# Design review: a minibinder for an RBD domain-containing protein from Spiruromorpha

Target sequence: MDLNRRHEYCNTFHVEYYDEYGRAIGIPEKVQPIPGQKLRDCLEHRLRQRGLTPSTVLFFVENSRTPLPDNCDANFLSGQRIVTRGIFRQNLF

Starting binder sequence: NEIKEWFQQVLDVLEEYDEEEQIQIAYEAAVLIYLMAKNKGDINKAIKEFLEKKKELIKIKEKELDEFEKENPDKKKEYLINLFDKLFIQ

All structures and binding effects here are model predictions, and experiments could show otherwise.

## Q9→F, I25→R, A29→R, K54→G

In the starting binder, which is the first baseline, Q9 rests on target L58, while I25 lies against target R65 and makes a backbone hydrogen bond to T66. Binder A29 and K54 graze target T66 and E62, respectively.

Together, these mutations make predicted binding much weaker, and no reliable pose emerges. New arginines near target R65 may crowd and repel it, though no single mutation can be blamed. The baseline stays.

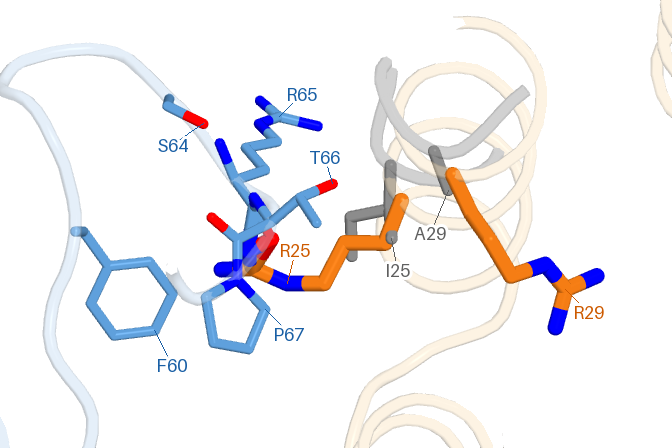
I25→R and A29→R near target R65 and T66, with old side chains gray, new ones orange and target residues blue. Each close-up shows one of several predicted models, with close polar atoms joined by dashes; the text goes by what most predictions agree on, which may be fewer bonds.

## V10→M, D12→T, V13→N, K54→H

On the binder's first helix, V10 and V13 cover target P67, and D12 has no steady partner. Binder K54 brushes target E62.

If these mutations are built in, the target is expected to find the binder a much looser partner, so they are dropped. The pose is uncertain, but a longer methionine and a polar asparagine may spoil the nonpolar fit around the proline.

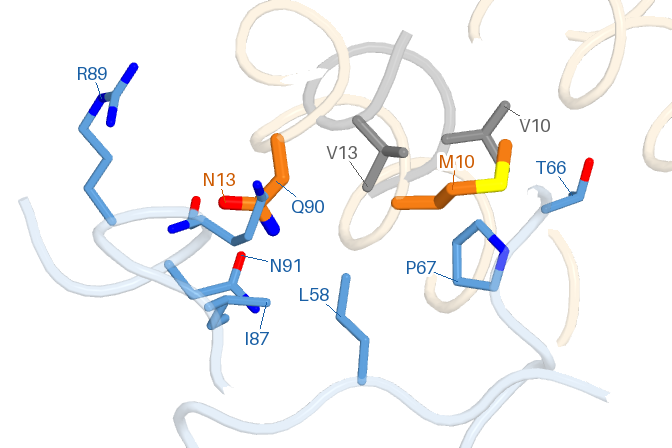
V13→N and V10→M near target L58 and P67, with the mutant overlaid on the baseline pose.

## I25→V, K54→R

Binder I25, on helix 2, meets target R65 and T66. K54, on helix 3, only just reaches target E62.

This mutant is classed as affinity-enhancing in the prediction and becomes the baseline. V25 nestles against target R65 and T66, and R54 hydrogen-bonds to the backbone of target E62 and N63. Binder Y17 also gains a bond to the backbone of target R65. Arginine's broad, donor-rich tip plausibly suits this loop, although the valine may contribute too.

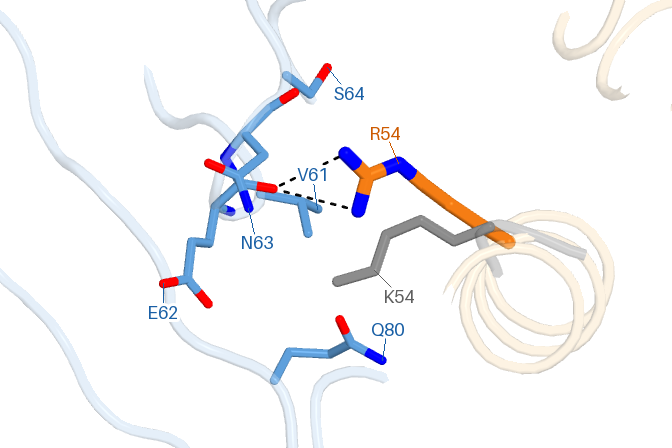
K54→R beside target V61, E62 and N63.

## K4→I, I47→V, E52→Q, K53→N

Of these binder residues, only I47, on helix 3, steadily touches the target, at P69.

On a quick pass, the set seems to help predicted binding, and it is carried forward. V47 still sits on target P69, the other new residues make no steady contact, and binder V25 slips off target T66. The contacts do not explain the gain.

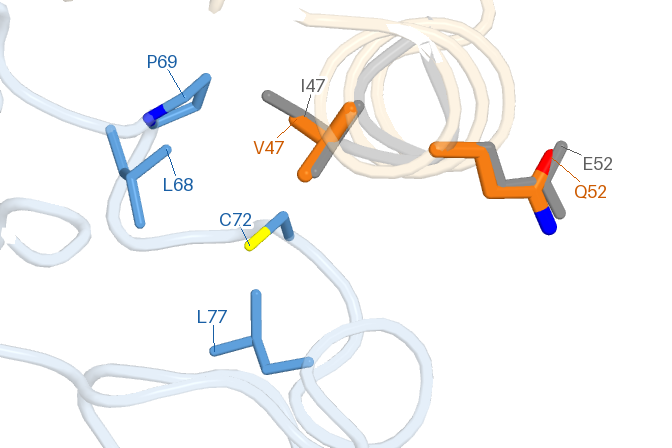
I47→V and E52→Q, shown with target P69, C72 and L77.

## V25→L, E28→L, A29→H, L51→V

Binder V25 leans on target R65, E28 hydrogen-bonds to target S64 and T66, and A29 skims T66. Binder L51 lies against target V61 and Q80.

The mutant's computed affinity appears far lower than that of the baseline, which stays. The pose shifts: L25 disengages, L28 and H29 merely graze target T66, and V51 keeps only target Q80. The salt bridge from binder E21 to target R65 also breaks. One likely factor is that leucine cannot replace E28's hydrogen bonds.

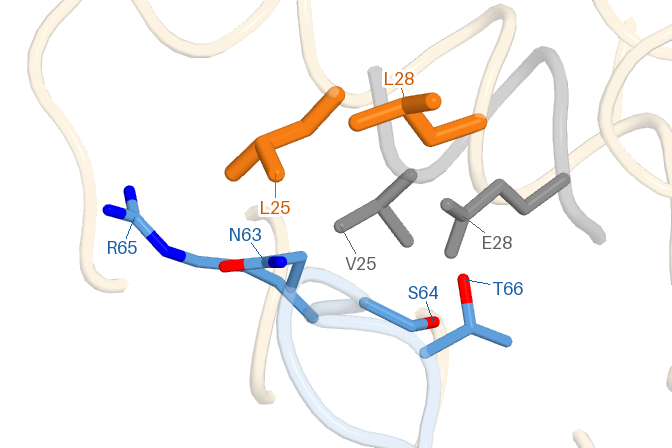
E28→L and V25→L beside target S64, R65 and T66.

## Q8→E, N39→H, I58→V, Q90→N

None of these binder residues has a lasting contact with the target.

The mutations make little difference to predicted binding and are not kept. The new side chains also lack steady partners, which probably explains the tolerance.

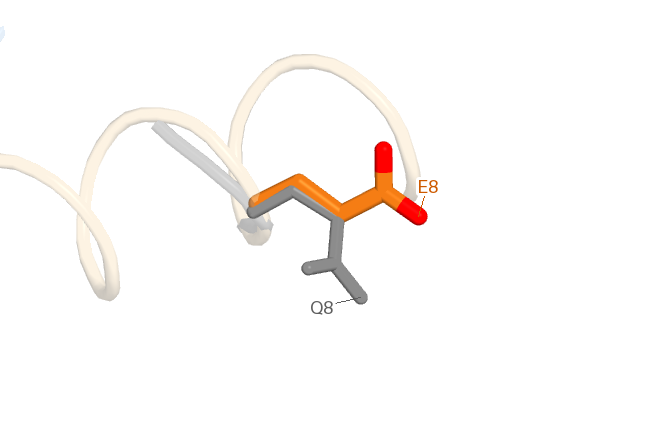
Q8→E, with no target residue near enough to draw.

## I3→L, Y34→E, F50→Y, D66→E

These residues are spread over the binder's three helices, and none steadily engages the target.

With these mutations, the target is predicted to find the binder a tighter partner, and the mutant becomes the baseline. Only Y50 reaches the target, brushing S64. Elsewhere, binder Q24 settles against target R65, and E28 gains hydrogen bonds to the backbone of target R65 and T66. The benefit may therefore be indirect, through better seating of helix 2.

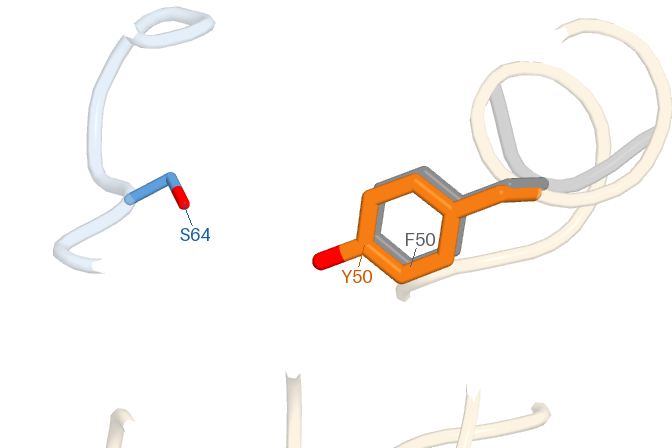
F50→Y near target S64.

## W6→L, N44→W, V47→F, L51→S

Binder W6 hydrogen-bonds to the backbone of target P67 and covers P69. Binder N44 bonds to the backbone of target D73 and touches F76. V47 meets target P69 and C72, while L51 meets target V61, L77 and Q80.

The predicted classification is strongly affinity-reducing, with no dependable pose, and the set is discarded. Shrinking W6 and L51 probably removes nonpolar contact, while the new aromatic rings may crowd the interface.

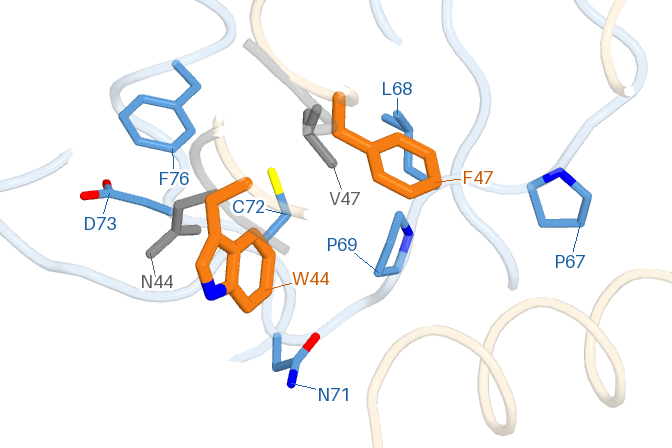
N44→W and V47→F near target P69, C72, D73 and F76.

## I4→K, Q9→S, E16→S, A29→S

Binder Q9 rests on target L58, E16 and A29 lightly touch target Q90 and T66, respectively, and I4 has no steady partner.

At a glance, the set seems binding-neutral in the model and is not adopted. S9 keeps target L58, S29 still skims target T66, and K4 and S16 make no steady contact. Restoring K4 without evident cost suggests that I4 is not essential.

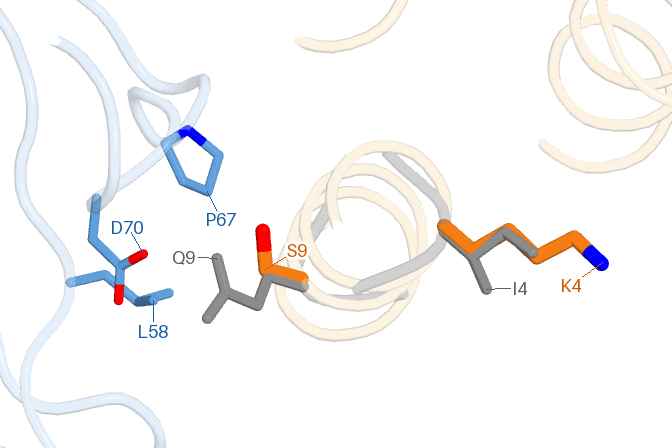
Q9→S and I4→K, shown with target L58, P67 and D70.

## Q9→N, Y17→I

Binder Q9 contacts target L58. Y17, in the loop after helix 1, lies along target R65 and hydrogen-bonds to its backbone.

Predicted affinity seems about the same as that of the baseline, which is retained. N9 keeps target L58, and I17 touches target R65 without the hydrogen bond. That bond may be dispensable, or offset as binder V13 gains contact with target F60 and the V25 backbone bonds to target T66.

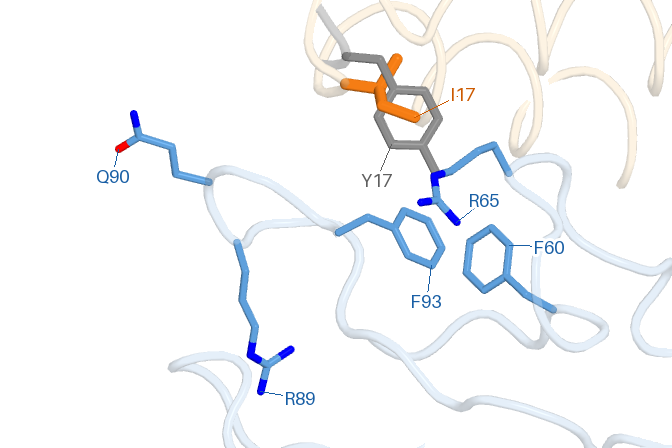
Y17→I near target F60 and R65.

## V13→Y, D18→T, E21→N, K48→L

Binder V13 sits on target P67, E21 forms a salt bridge with target R65, and K48 lies against target F76. D18 has no steady partner.

These mutations make modelled binding weaker and are left out. Y13 meets target L58 and F60 instead of P67, N21 touches target R65 without pairing charges, and L48 keeps target F76. Losing the salt bridge is a plausible cause, as is the altered packing at the proline.

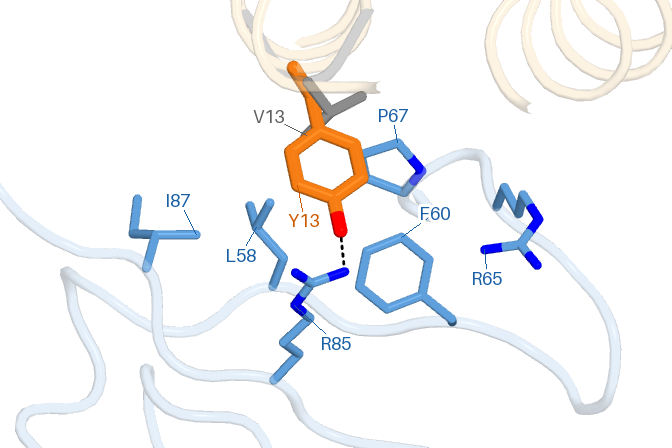
V13→Y among target L58, F60 and P67.

## Y17→D, D18→S, V25→Y, N44→W

Binder Y17 and V25 both touch target R65, N44 engages target D73 and F76, and D18 makes no lasting contact.

If this set is introduced, the target is expected to find a far looser partner, so the baseline stands. D17 forms a salt bridge with target R65, Y25 stays against that arginine, and W44 bonds to the backbone of target N71 instead of D73. However, binder Q24 loses its bond to target N63, and I43 leaves target C72. The bulky rings may disturb the surrounding fit.

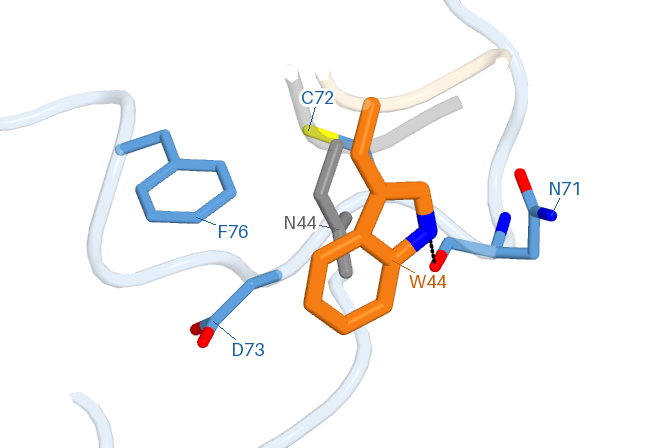
N44→W beside target N71, D73 and F76.

## L51→Y, R54→L

On binder helix 3, L51 fits against target V61, L77 and Q80. R54 touches target V61 and hydrogen-bonds to the backbone of E62.

This pair is classed as strongly affinity-reducing in the prediction and is dropped. Y51 keeps leucine's partners and adds target L68, while L54 loses steady contact. Tyrosine may be too large for this patch, or arginine's bond may be missed; the mutant cannot separate the two.

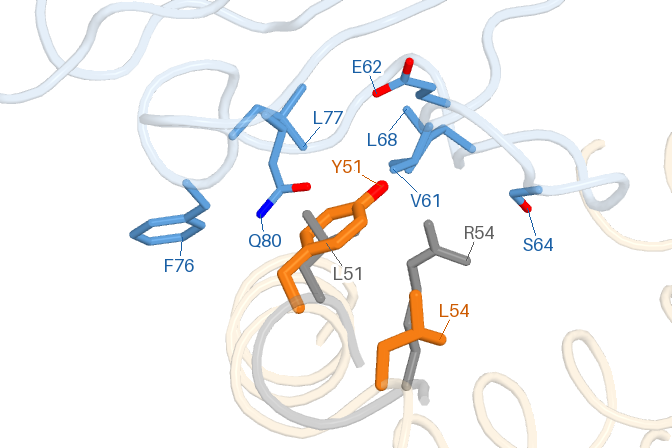
L51→Y and R54→L near target V61, E62, L68 and L77.

## E16→K, R54→M

Binder E16 grazes target Q90, while R54 engages target V61 and E62.

On a quick reading, the pair seems neutral for predicted binding and is not kept. K16 hydrogen-bonds to the backbone of target I87, bonds through its own backbone to target R89, and touches L92. M54 only brushes target V61. The new contacts with the target's tail may compensate for losing arginine, or arginine may matter less than its contacts suggest.

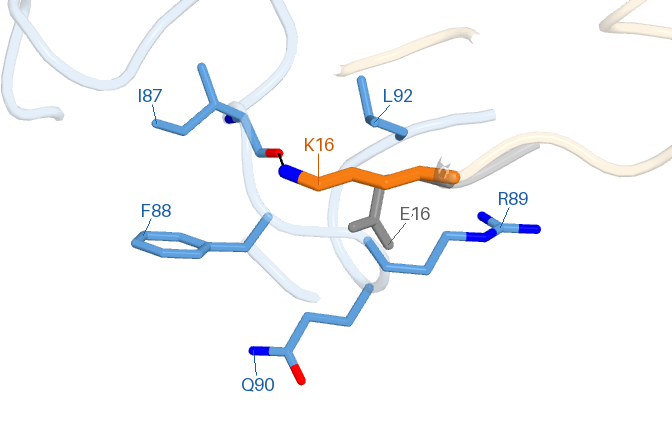
E16→K beside target I87, R89 and L92.

## D12→N, E16→R, E28→D, Y50→F

Binder E28 hydrogen-bonds to target S64 and T66 and to the backbone of R65 and T66. Binder E16 and Y50 skim target Q90 and S64, respectively, and D12 has no steady partner.

The mutant's computed affinity appears lower than the baseline's, and it is set aside. D28 keeps its bonds to target S64 and R65 but loses those to T66. R16 meets target F88, while N12 and F50 make only glancing contacts. Binder E21 also loses its salt bridge. Aspartate may be too short to span the loop despite its identical charge.

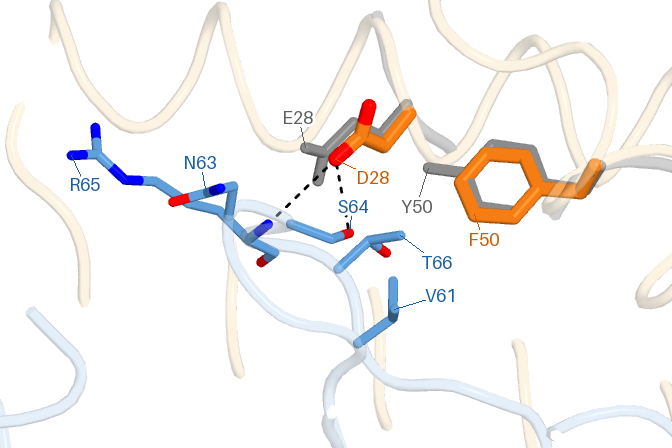
E28→D and Y50→F near target V61, S64, R65 and T66.

## Q9→I, Y17→Q, D18→Y, E28→Q

Binder Q9 touches target L58, Y17 holds target R65, and E28 bonds along target S64 to T66. D18 lacks a steady contact.

These mutations make predicted binding much weaker and are rejected. In a shifted pose, Q28 simply rests on target R65, the other new residues have no steady contact, and binder W6 and V13 lose their links to target P67. The loop's hydrogen-bond donors probably prefer a carboxylate to an amide, though E28→Q is not tested alone.

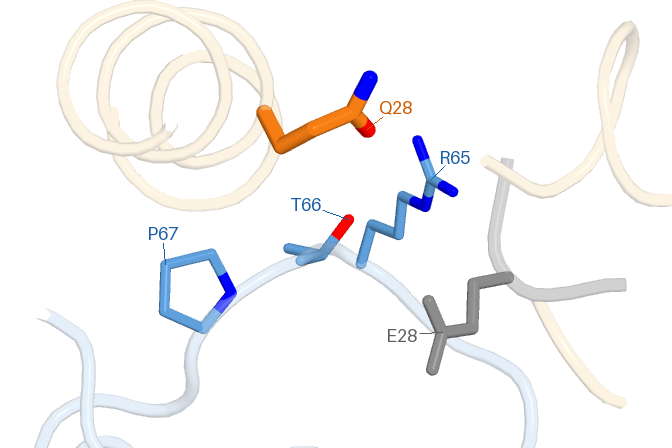
E28→Q near target R65, T66 and P67, with the baseline overlaid on the mutant pose.

## E16→G, Y17→D, K40→G, R54→M

Binder E16 brushes target Q90, Y17 engages target R65, and R54 meets target V61 and E62. K40 sits in a binder loop without a steady partner.

With this set in place, the target is predicted to find the binder a looser partner, and the baseline remains. D17 only grazes target F93, the other new residues make no steady contact, and binder L51 leaves target V61. Giving up the Y17 and R54 contacts together may be costly, and the glycines may add unhelpful flexibility.

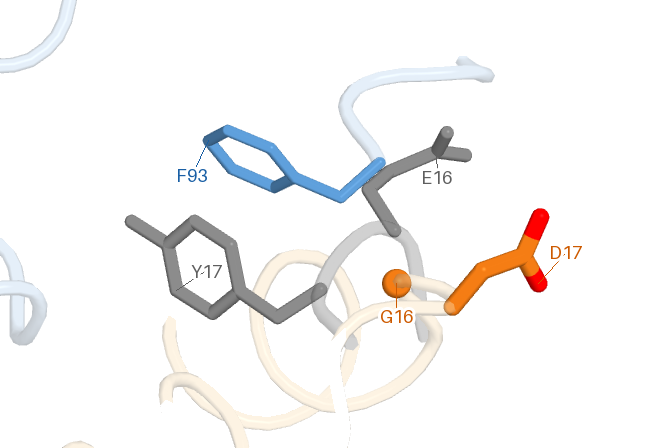
Y17→D and E16→G near target F93, with the baseline overlaid on the mutant pose.

## The resulting design and what the target wants

The best design carries I3→L, K4→I, I25→V, Y34→E, I47→V, F50→Y, E52→Q, K53→N, K54→R and D66→E. It is predicted to bind far better than the starting binder, with a confidently modelled interface.

Final binder sequence: NELIEWFQQVLDVLEEYDEEEQIQVAYEAAVLIELMAKNKGDINKAVKEYLQNRKELIKIKEKELEEFEKENPDKKKEYLINLFDKLFIQ

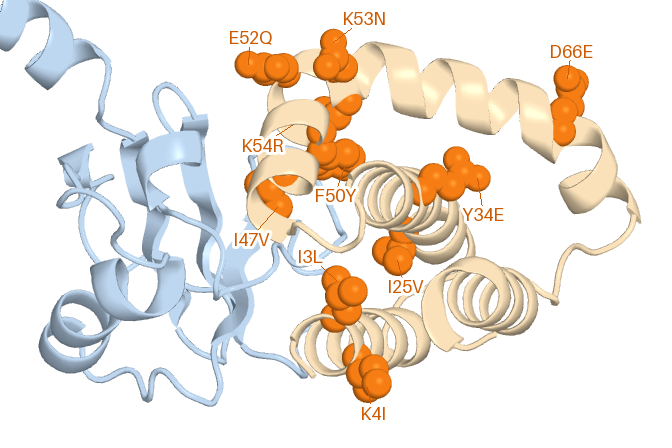
The final complex, with the target pale blue, the binder pale orange and side chains that differ from the start as orange spheres.

The predictions favor a polar grip on the target loop from E62 to T66. At its center is binder E28, which appears to need both glutamate's charge and its length. Around it, they favor an acidic E21 and a compact V25 against target R65, with Q24 and R54 donating hydrogen bonds to the loop's backbone. Binder position 17 accepts tyrosine or isoleucine, and replacing R54 is neutral only alongside E16→K.

They also favor closely fitted packing nearby: binder W6 and V13 at target P67 and P69, I43 and V47 at target P69 and C72, and L51 at target V61, L77 and Q80. Binder N44 supplies a small amide for the backbone of target D73 and, with K48, covers target F76. Binder position 9 tolerates smaller polar residues.

The predictions argue against replacing binder E28, removing the E21 charge, putting aspartate at 17, adding bulk at 25, 44 or 47, or straying from V13 and L51. Because every mutant combines mutations, these preferences for individual positions remain inferences.